Designing a nanobody against a betaproteobacterial cell wall assembly protein

How does a binder grip a surface where charged side chains lie beside hydrophobic ones? Covering hydrocarbon is generally favorable, but taking water away from a charge is costly unless a polar partner replaces it. This cell wall assembly protein from Betaproteobacteria poses that problem across helices, loops and a little strand.

Target sequence: MPFDLNERYVAEAEAKLGAVLPASYRSAMMVANGGEIAVGAEDWFLYPILDQSDKRRIARTCNDIVAETKTQAEQANFPSHAVALGNNGAGDQLLFLRAGDAFEPSVYVWSHETGELTRVVVDFGRLERL

Starting nanobody: EVQLVESGGGLVQPGGSLRLSCAASGFTFSKYYLSWVRQAPGKGLEWIGRIQNDGRAVYNPSLKSLVTISRDNSKNTLYLQMNSLRAEDTATYYCATTETHRYADLEPYWGQGTTVTVSS

In silico complex, binder last:
């Protein structure tokens, strides 16, 4: 079961990304930082937001959205304005897309094989946390 | 008993380089991801980077390019190479076991740390 998350670490991630994360995502991660989420008929693994408040939390959250986005950005066709939220175990990524100083609330699936983006919901809060 | 023991800390001048080691025992080293973490005096913990069991490393983007993490699975040893050191890099440096994407059945293990002082 994922730990809770102090808002300061959400703000730190936003500062590193250069944009504000959608409100429903912020609230969801503050209650349960990571874990699994249902997208259609599949279960996906959410990357956590890095929590540096103690040793146990660092060890469990260092595969965070900022570091994973940097890794994914090295892939061909990965959108330059995206943040990676999680994966399906096969290389595909769950994304928000940035517009100016904010990430838009719609959630996309990015196919690592084709580069295609598919909007799966208009807001993260509509996805079922598992 | 799982043990992680950091070594290689000490006093170094600004602009200098230092290599830290973390000797591991009590577990199958080649199956674990490992991290370096530091804590400056009076400051919070700061994650430096993580290395996968195959040797691929991922770094905290806030800690620009002055560090390199490596591992030698045949020696059960994790390394942190630090270059162009500054006074701000004065800290206690820890190694730890880390998980990739879930809250595993195992509690993370931490070393006791080794202290690096960057000063004239």
């Amino acid at each position: 079961m994922p730990f809770d998350l102090n808002e300061r670490y959400v703000a730190e991630a936003e500062a590193k990304l250069g944009a504000v994360l959608p409100a429903s995502y912020r609230s969801a991660m503050m209650v349960a930082n990571g874990g699994e989420i249902a997208v259609g008929a599949e279960d996906w693994f959410l990357y956590p937001i890095l929590d540096q408040s103690d040793k146990r939390r660092i060890a469990r959250t260092c595969n965070d959205i900022v570091a994973e986005t940097k890794t994914q950005a090295e892939q061909a066709n990965f959108p330059s304005h995206a943040v990676a939220l999680g994966n399906n175990g096969a290389g595909d990524q769950l994304l928000f897309l940035r517009a100016g100083d904010a990430f838009e609330p719609s959630v996309y699936v990015w196919s690592h094989e084709t580069g295609e983006l598919t909007r799966v919901v208009v807001d993260f809060g509509r996805l079922e946390r598992l | 008993e799982v043990q992680l023991v950091e070594s290689g800390g000490g006093l170094v001048q600004p602009g200098g380089s230092l290599r830290l080691s973390c000797a591991a025992s009590g577990f199958t080293f080649s199956k674990y991801y490992l991290s370096w973490v530091r804590q400056a005096p009076g400051k919070g913990l700061e994650w430096i980077g993580r290395i996968q069991n195959d040797g691929r490393a991922v770094y905290n983007p806030s800690l620009k390019s002055l560090v390199t993490i490596s591992r030698d699975n045949s020696k059960n040893t994790l390394y942190l190479q630090m270059n162009s050191l500054r006074a701000e890099d004065t800290a206690t440096y820890y190694c730890a076991t880390t998980e990739t994407h879930r809250y595993a059945d195992l509690e993370p293990y931490w070393g006791q740390g080794t202290t690096v002082t960057v000063s004239s």

All the complexes here are modelled, and all outcomes are predicted rather than measured. Numbering is sequential along each chain, and residues belong to the binder unless assigned to the target. Each trial modifies, and is compared with, the best design so far, called the incumbent.

1. Q: What follows from changing threonine 98 to methionine, glutamate 99 to phenylalanine and tyrosine 103 to leucine in the CDR3 loop? A: Computed binding goes down, so the starting design stays. Phe99 meets target Arg60, but Met98 keeps only target Cys62, where threonine also reaches target Ala59. Position 103 has no steady partner either way. The lost packing may matter, though no replacement is isolated.

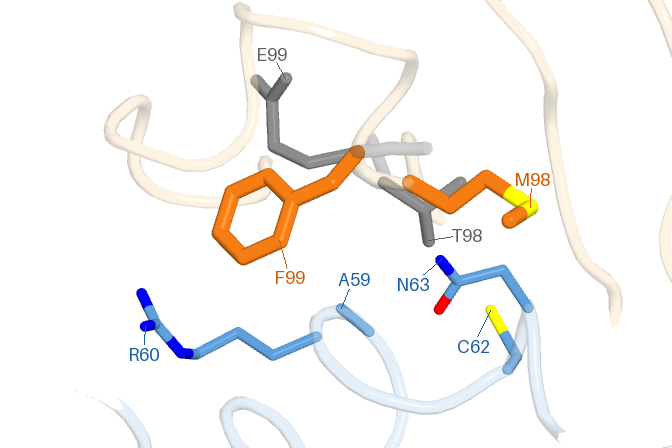
Glutamate 99 to phenylalanine and threonine 98 to methionine, with old side chains gray, new ones orange, and target Ala59, Arg60 and Cys62 blue. Throughout, dashed lines are the polar contacts of just the one model drawn; the text goes by what most predictions agree on, which may be fewer bonds.

2. Q: What about arginine 50 to asparagine in CDR2, with tyrosine 103 to alanine? A: Predicted binding is about level, and neither is kept. Asn50 still rests against target Asn63 but lacks arginine's salt bridge to target Glu68. A new bridge from Lys64 to target Glu74 may compensate.

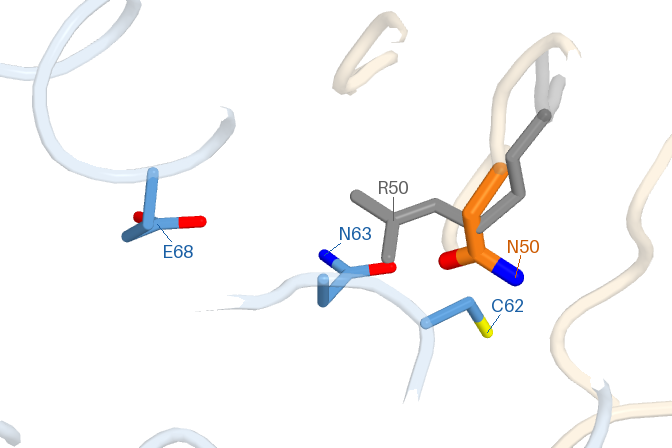
Arginine 50 to asparagine, beside target Cys62, Asn63 and Glu68.

3. Q: Suppose we change arginine 50 to tyrosine and, in CDR3, threonine 100 to asparagine? A: This is a predicted loss. Tyr50 lies against target Cys62 and Asn63 but offers target Glu68 only a neutral hydrogen bond. The Lys64 bridge appears here too, so it is no guarantee of compensation.

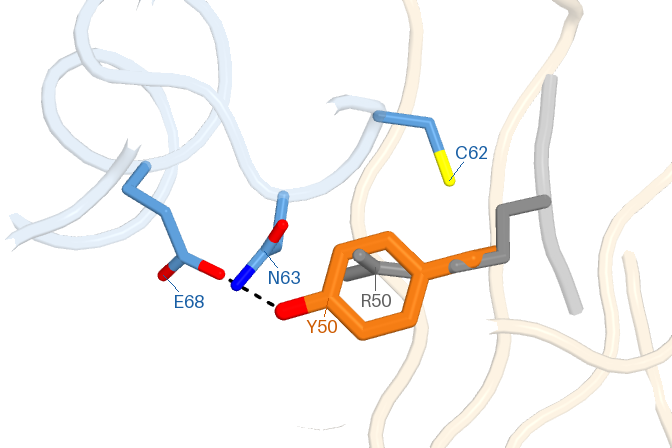
Arginine 50 to tyrosine, beside target Cys62, Asn63 and Glu68.

4. Q: How does serine 35 to histidine in CDR1 fare with arginine 50 to lysine? A: Computed binding drops steeply. The small Ser35 only grazes target Cys62, and lysine preserves arginine's charge with less reach. The variant cannot be placed reliably on the target, so contacts cannot explain the loss.

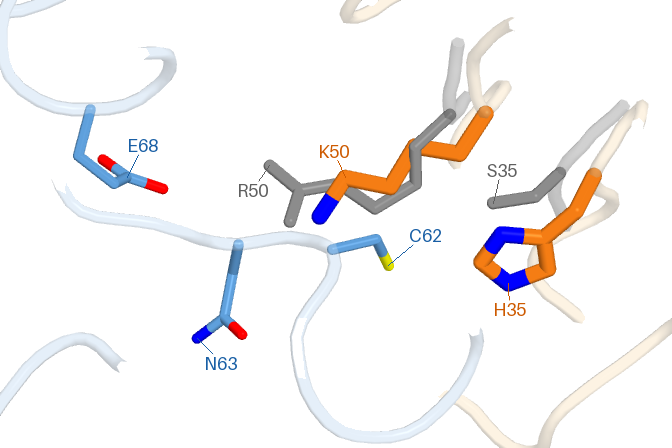
Arginine 50 to lysine and serine 35 to histidine, with target Cys62, Asn63 and Glu68.

5. Q: Within CDR3, what comes of threonine 98 to valine, glutamate 99 to proline and leucine 106 to tyrosine? A: The result is expected to be a stronger binder and becomes the incumbent. Contacts hardly change: Val98 covers target Ala59 and Cys62 as threonine does, and Tyr106 brushes target Arg60. Valine may suit that nonpolar patch and proline may steady the loop, but their effects are inseparable here.

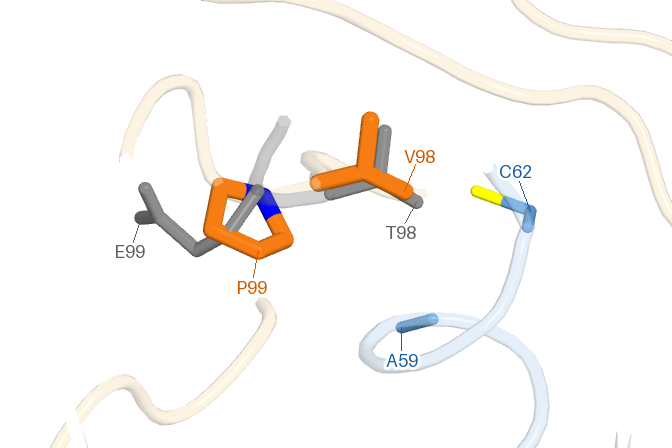
Threonine 98 to valine and glutamate 99 to proline, near target Ala59 and Cys62.

6. Q: What does glutamate 107 to tyrosine, also in CDR3, do alone? A: It brings a large predicted loss. Tyrosine still leans on target Arg56, but glutamate's salt bridge to that residue disappears. Packing a ring there apparently cannot replace the charge pairing.

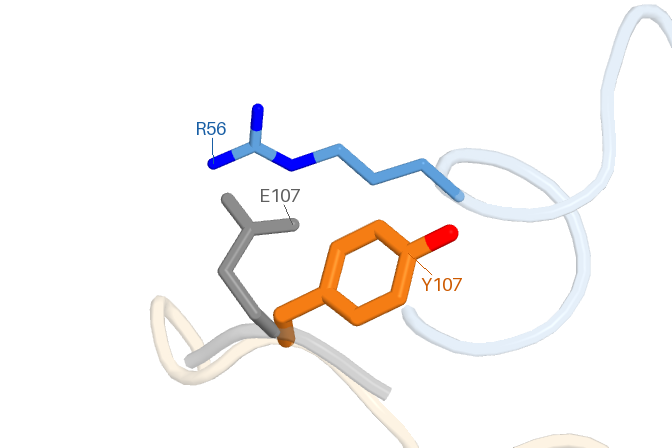
Glutamate 107 to tyrosine, beside target Arg56.

7. Q: What if arginine 50 to tyrosine accompanies alanine 104 to glutamate in CDR3? A: The pair is expected to reduce affinity greatly. Glu104 retains a backbone hydrogen bond to target Arg60 and adds one to target Met1. Tyr50 again trades the salt bridge with target Glu68 for a hydrogen bond, a plausible cost, although Glu104 may share the blame.

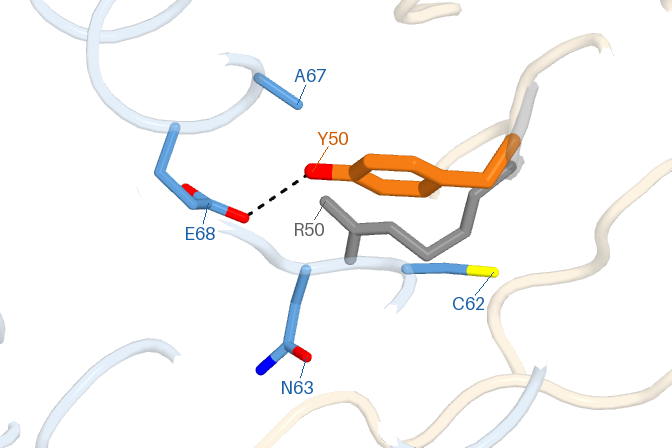
Arginine 50 to tyrosine, among target Cys62, Asn63, Ala67 and Glu68.

8. Q: How do alanine 104 to aspartate, glutamate 107 to methionine and proline 108 to isoleucine combine? A: Computed binding is essentially unchanged, and the incumbent stays. Positions 104 and 107 lose their holds on target Arg60 and Arg56 respectively, while Ile108 and Pro99 gain packing against target Arg60. That may offset the losses, so the salt bridge at 107 is not indispensable in every setting.

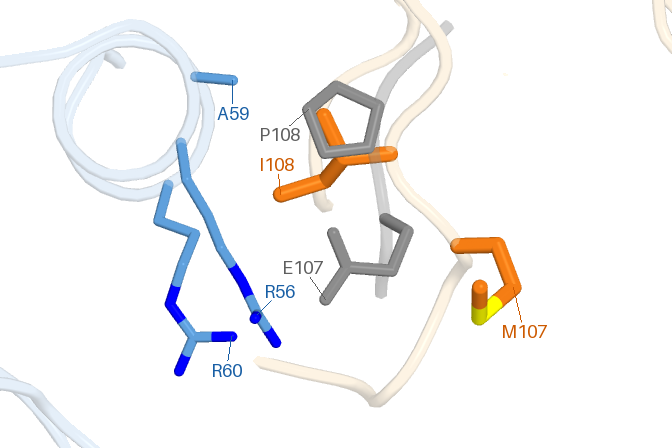
Proline 108 to isoleucine and glutamate 107 to methionine, near target Arg56, Ala59 and Arg60.

9. Q: What happens with arginine 102 to proline and alanine 104 to proline in CDR3? A: Computed binding goes up, and both carry forward. Position 102 gives up target Phe45, but Pro104 settles against target Pro2 and keeps the backbone bond to target Arg60. That arginine also gains a hydrogen bond with the Tyr106 backbone and a salt bridge with Glu107. Prolines restrict backbone motion and may favor a loop shape that fits around it.

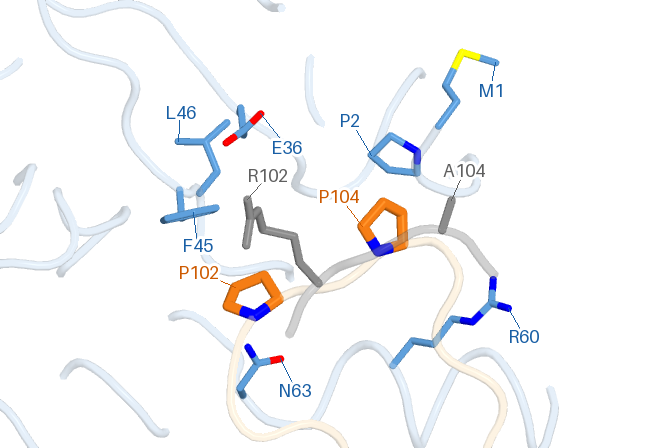
Alanine 104 to proline and arginine 102 to proline, with target Pro2, Phe45, Leu46 and Arg60.

10. Q: And tyrosine 103 to asparagine, between those prolines? A: This is a predicted gain, giving a new incumbent. Either side chain only skims target Arg60, so direct contact does not explain it. Neighboring Pro102 now nestles against target Phe45, Leu46 and Tyr47, suggesting that asparagine helps indirectly through loop shape.

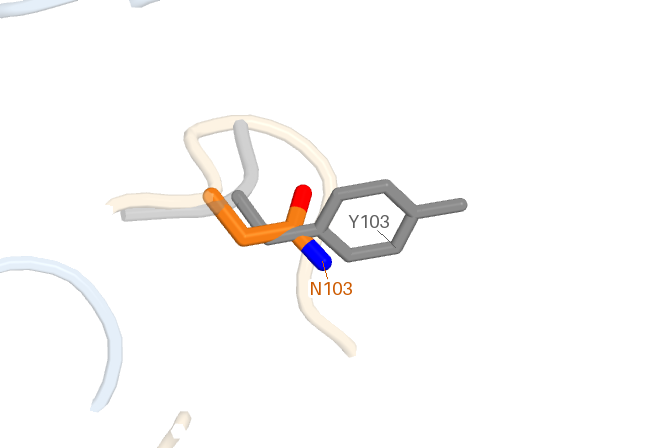
Tyrosine 103 to asparagine, with no target residue near enough to draw.

11. Q: Where do proline 104 to glycine and tyrosine 106 to alanine lead? A: The variant is expected to be a much weaker binder. Gly104 keeps its backbone bond to target Arg60 but leaves target Pro2, and position 106 loses its own bond to that arginine. Since alanine has the same backbone groups as tyrosine, a shifted or loosened loop is a likely cause.

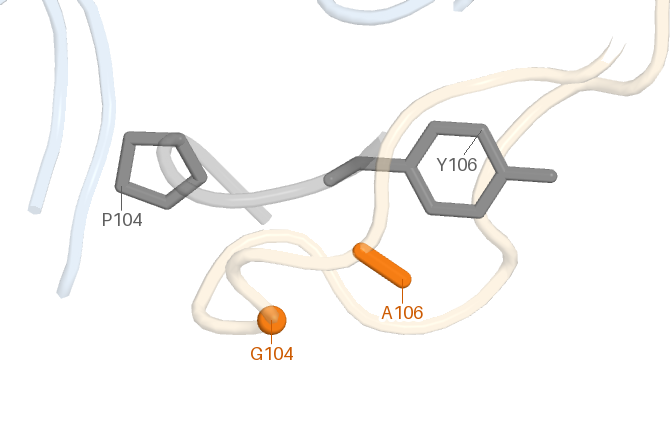
Proline 104 to glycine and tyrosine 106 to alanine, with the old binder overlaid on the new pose and no target residue within drawing range.

12. Q: What does proline 108 to isoleucine do by itself? A: Computed binding falls sharply. Isoleucine keeps target Ala59 and adds target Arg60, yet Val98 loses target Ala59 and Pro102 loses target Leu46 and Tyr47. A replacement tolerated among the others of trial 8 seems to unsettle this version of the loop.

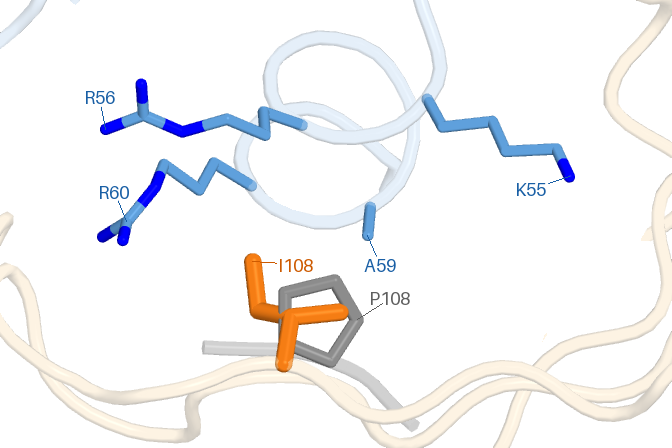
Proline 108 to isoleucine, near target Lys55, Arg56, Ala59 and Arg60.

13. Q: How does arginine 50 to methionine fare alone? A: It is expected to reduce affinity. Methionine fits against target Cys62 and Asn63 but cannot reproduce arginine's salt bridge to target Glu68, and the hydrogen bond to the target Cys62 backbone goes too. This site appears to reward polar groups as well as length.

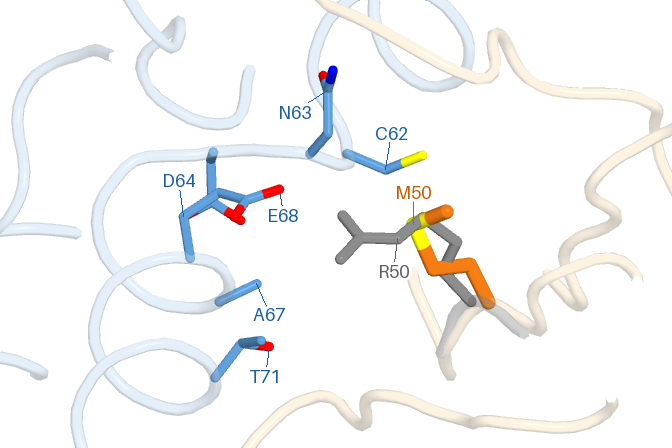
Arginine 50 to methionine, among target Cys62, Asn63, Ala67 and Glu68.

14. Q: What of histidine 101 to tyrosine, proline 104 to alanine and tyrosine 106 to leucine in CDR3? A: The predicted loss is large. Where histidine grazes target Asn63, Tyr101 reaches target Phe45. However, position 104 releases target Pro2 and position 106 releases target Arg60. The echo of trial 11 suggests that these contacts matter, without isolating either.

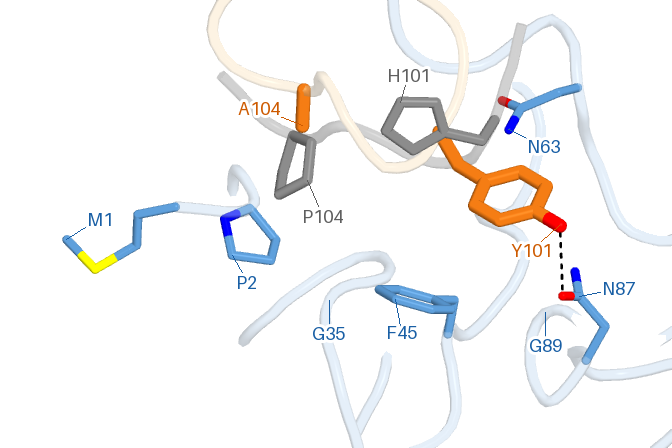
Proline 104 to alanine and histidine 101 to tyrosine, with target Met1, Pro2, Phe45 and Asn63.

15. Q: Suppose we pair histidine 101 to phenylalanine with proline 102 to lysine? A: Computed binding goes far down. Phe101 finds target Phe45, but Lys102 abandons the target's Phe45, Leu46 and Tyr47 patch. Pro104 also loses target Pro2, and Tyr106 its bond to target Arg60. Flexible, charged lysine probably suits this hydrophobic spot poorly, though either replacement could disturb the loop.

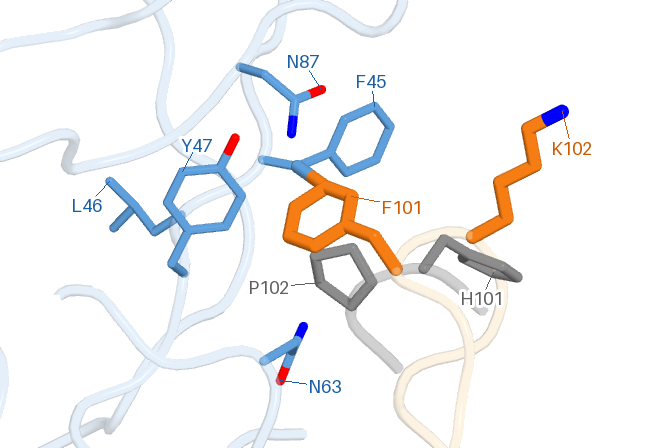
Proline 102 to lysine and histidine 101 to phenylalanine, with the old binder overlaid on the new pose near target Phe45, Leu46 and Tyr47.

16. Q: What results from arginine 50 to tryptophan? A: A much weaker binder is expected. Tryptophan preserves the hydrogen bond to the target Cys62 backbone and the contact with target Asn63, but not the bridge to target Glu68. Framework Asn60 and Pro61 also lose target Lys16, and Lys64 approaches the like-charged target Lys70. Bulk may therefore compound the loss of charge.

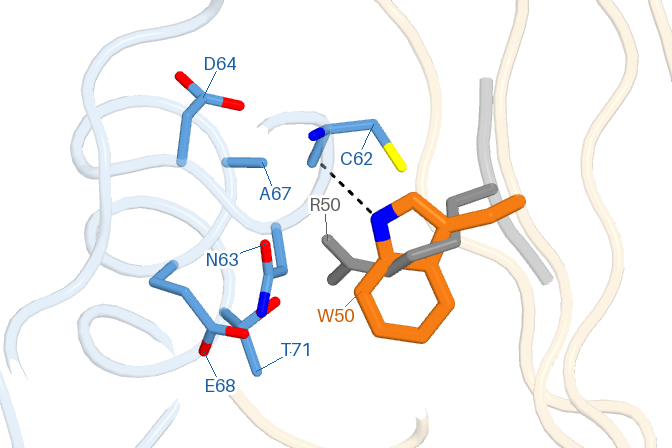
Arginine 50 to tryptophan, among target Cys62, Asn63, Ala67 and Glu68.

The best design is the incumbent from trial 10, carrying Val98, Pro99, Pro102, Asn103, Pro104 and Tyr106. Its interface is modelled with confidence, and it is predicted to bind far better than the start.

Final sequence: EVQLVESGGGLVQPGGSLRLSCAASGFTFSKYYLSWVRQAPGKGLEWIGRIQNDGRAVYNPSLKSLVTISRDNSKNTLYLQMNSLRAEDTATYYCATVPTHPNPDYEPYWGQGTTVTVSS

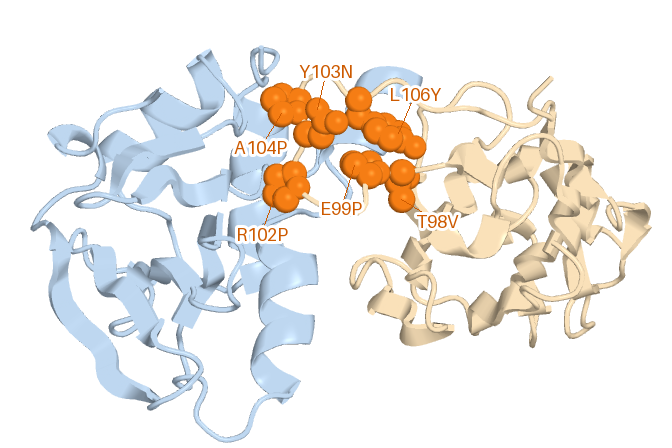
The final complex, with the target pale blue, the binder pale orange and side chains that differ from the start as orange spheres.

So what does this target want? The models rest on a framework face that no trial alters: Val37, Trp47 and Trp110 cover target Ile58, while Leu45 and Tyr94 lie along target Lys55. Around it, the predictions favor complementary charges, with Arg50 facing target Glu68 and Glu107 facing target Arg56 and Arg60.

They also favor compact nonpolar side chains in a proline-rich CDR3: Val98 and Pro108 on target Ala59, Pro102 on target Phe45, Leu46 and Tyr47, and Pro104 on target Pro2. Asn103 appears to support the loop's shape, while the backbones of Pro104 and Tyr106 hold target Arg60. The predictions disfavor aromatics or methionine at 50, tyrosine at 107, and replacing the prolines at 102, 104 or 108 in the finished loop, even when a new contact appears in exchange.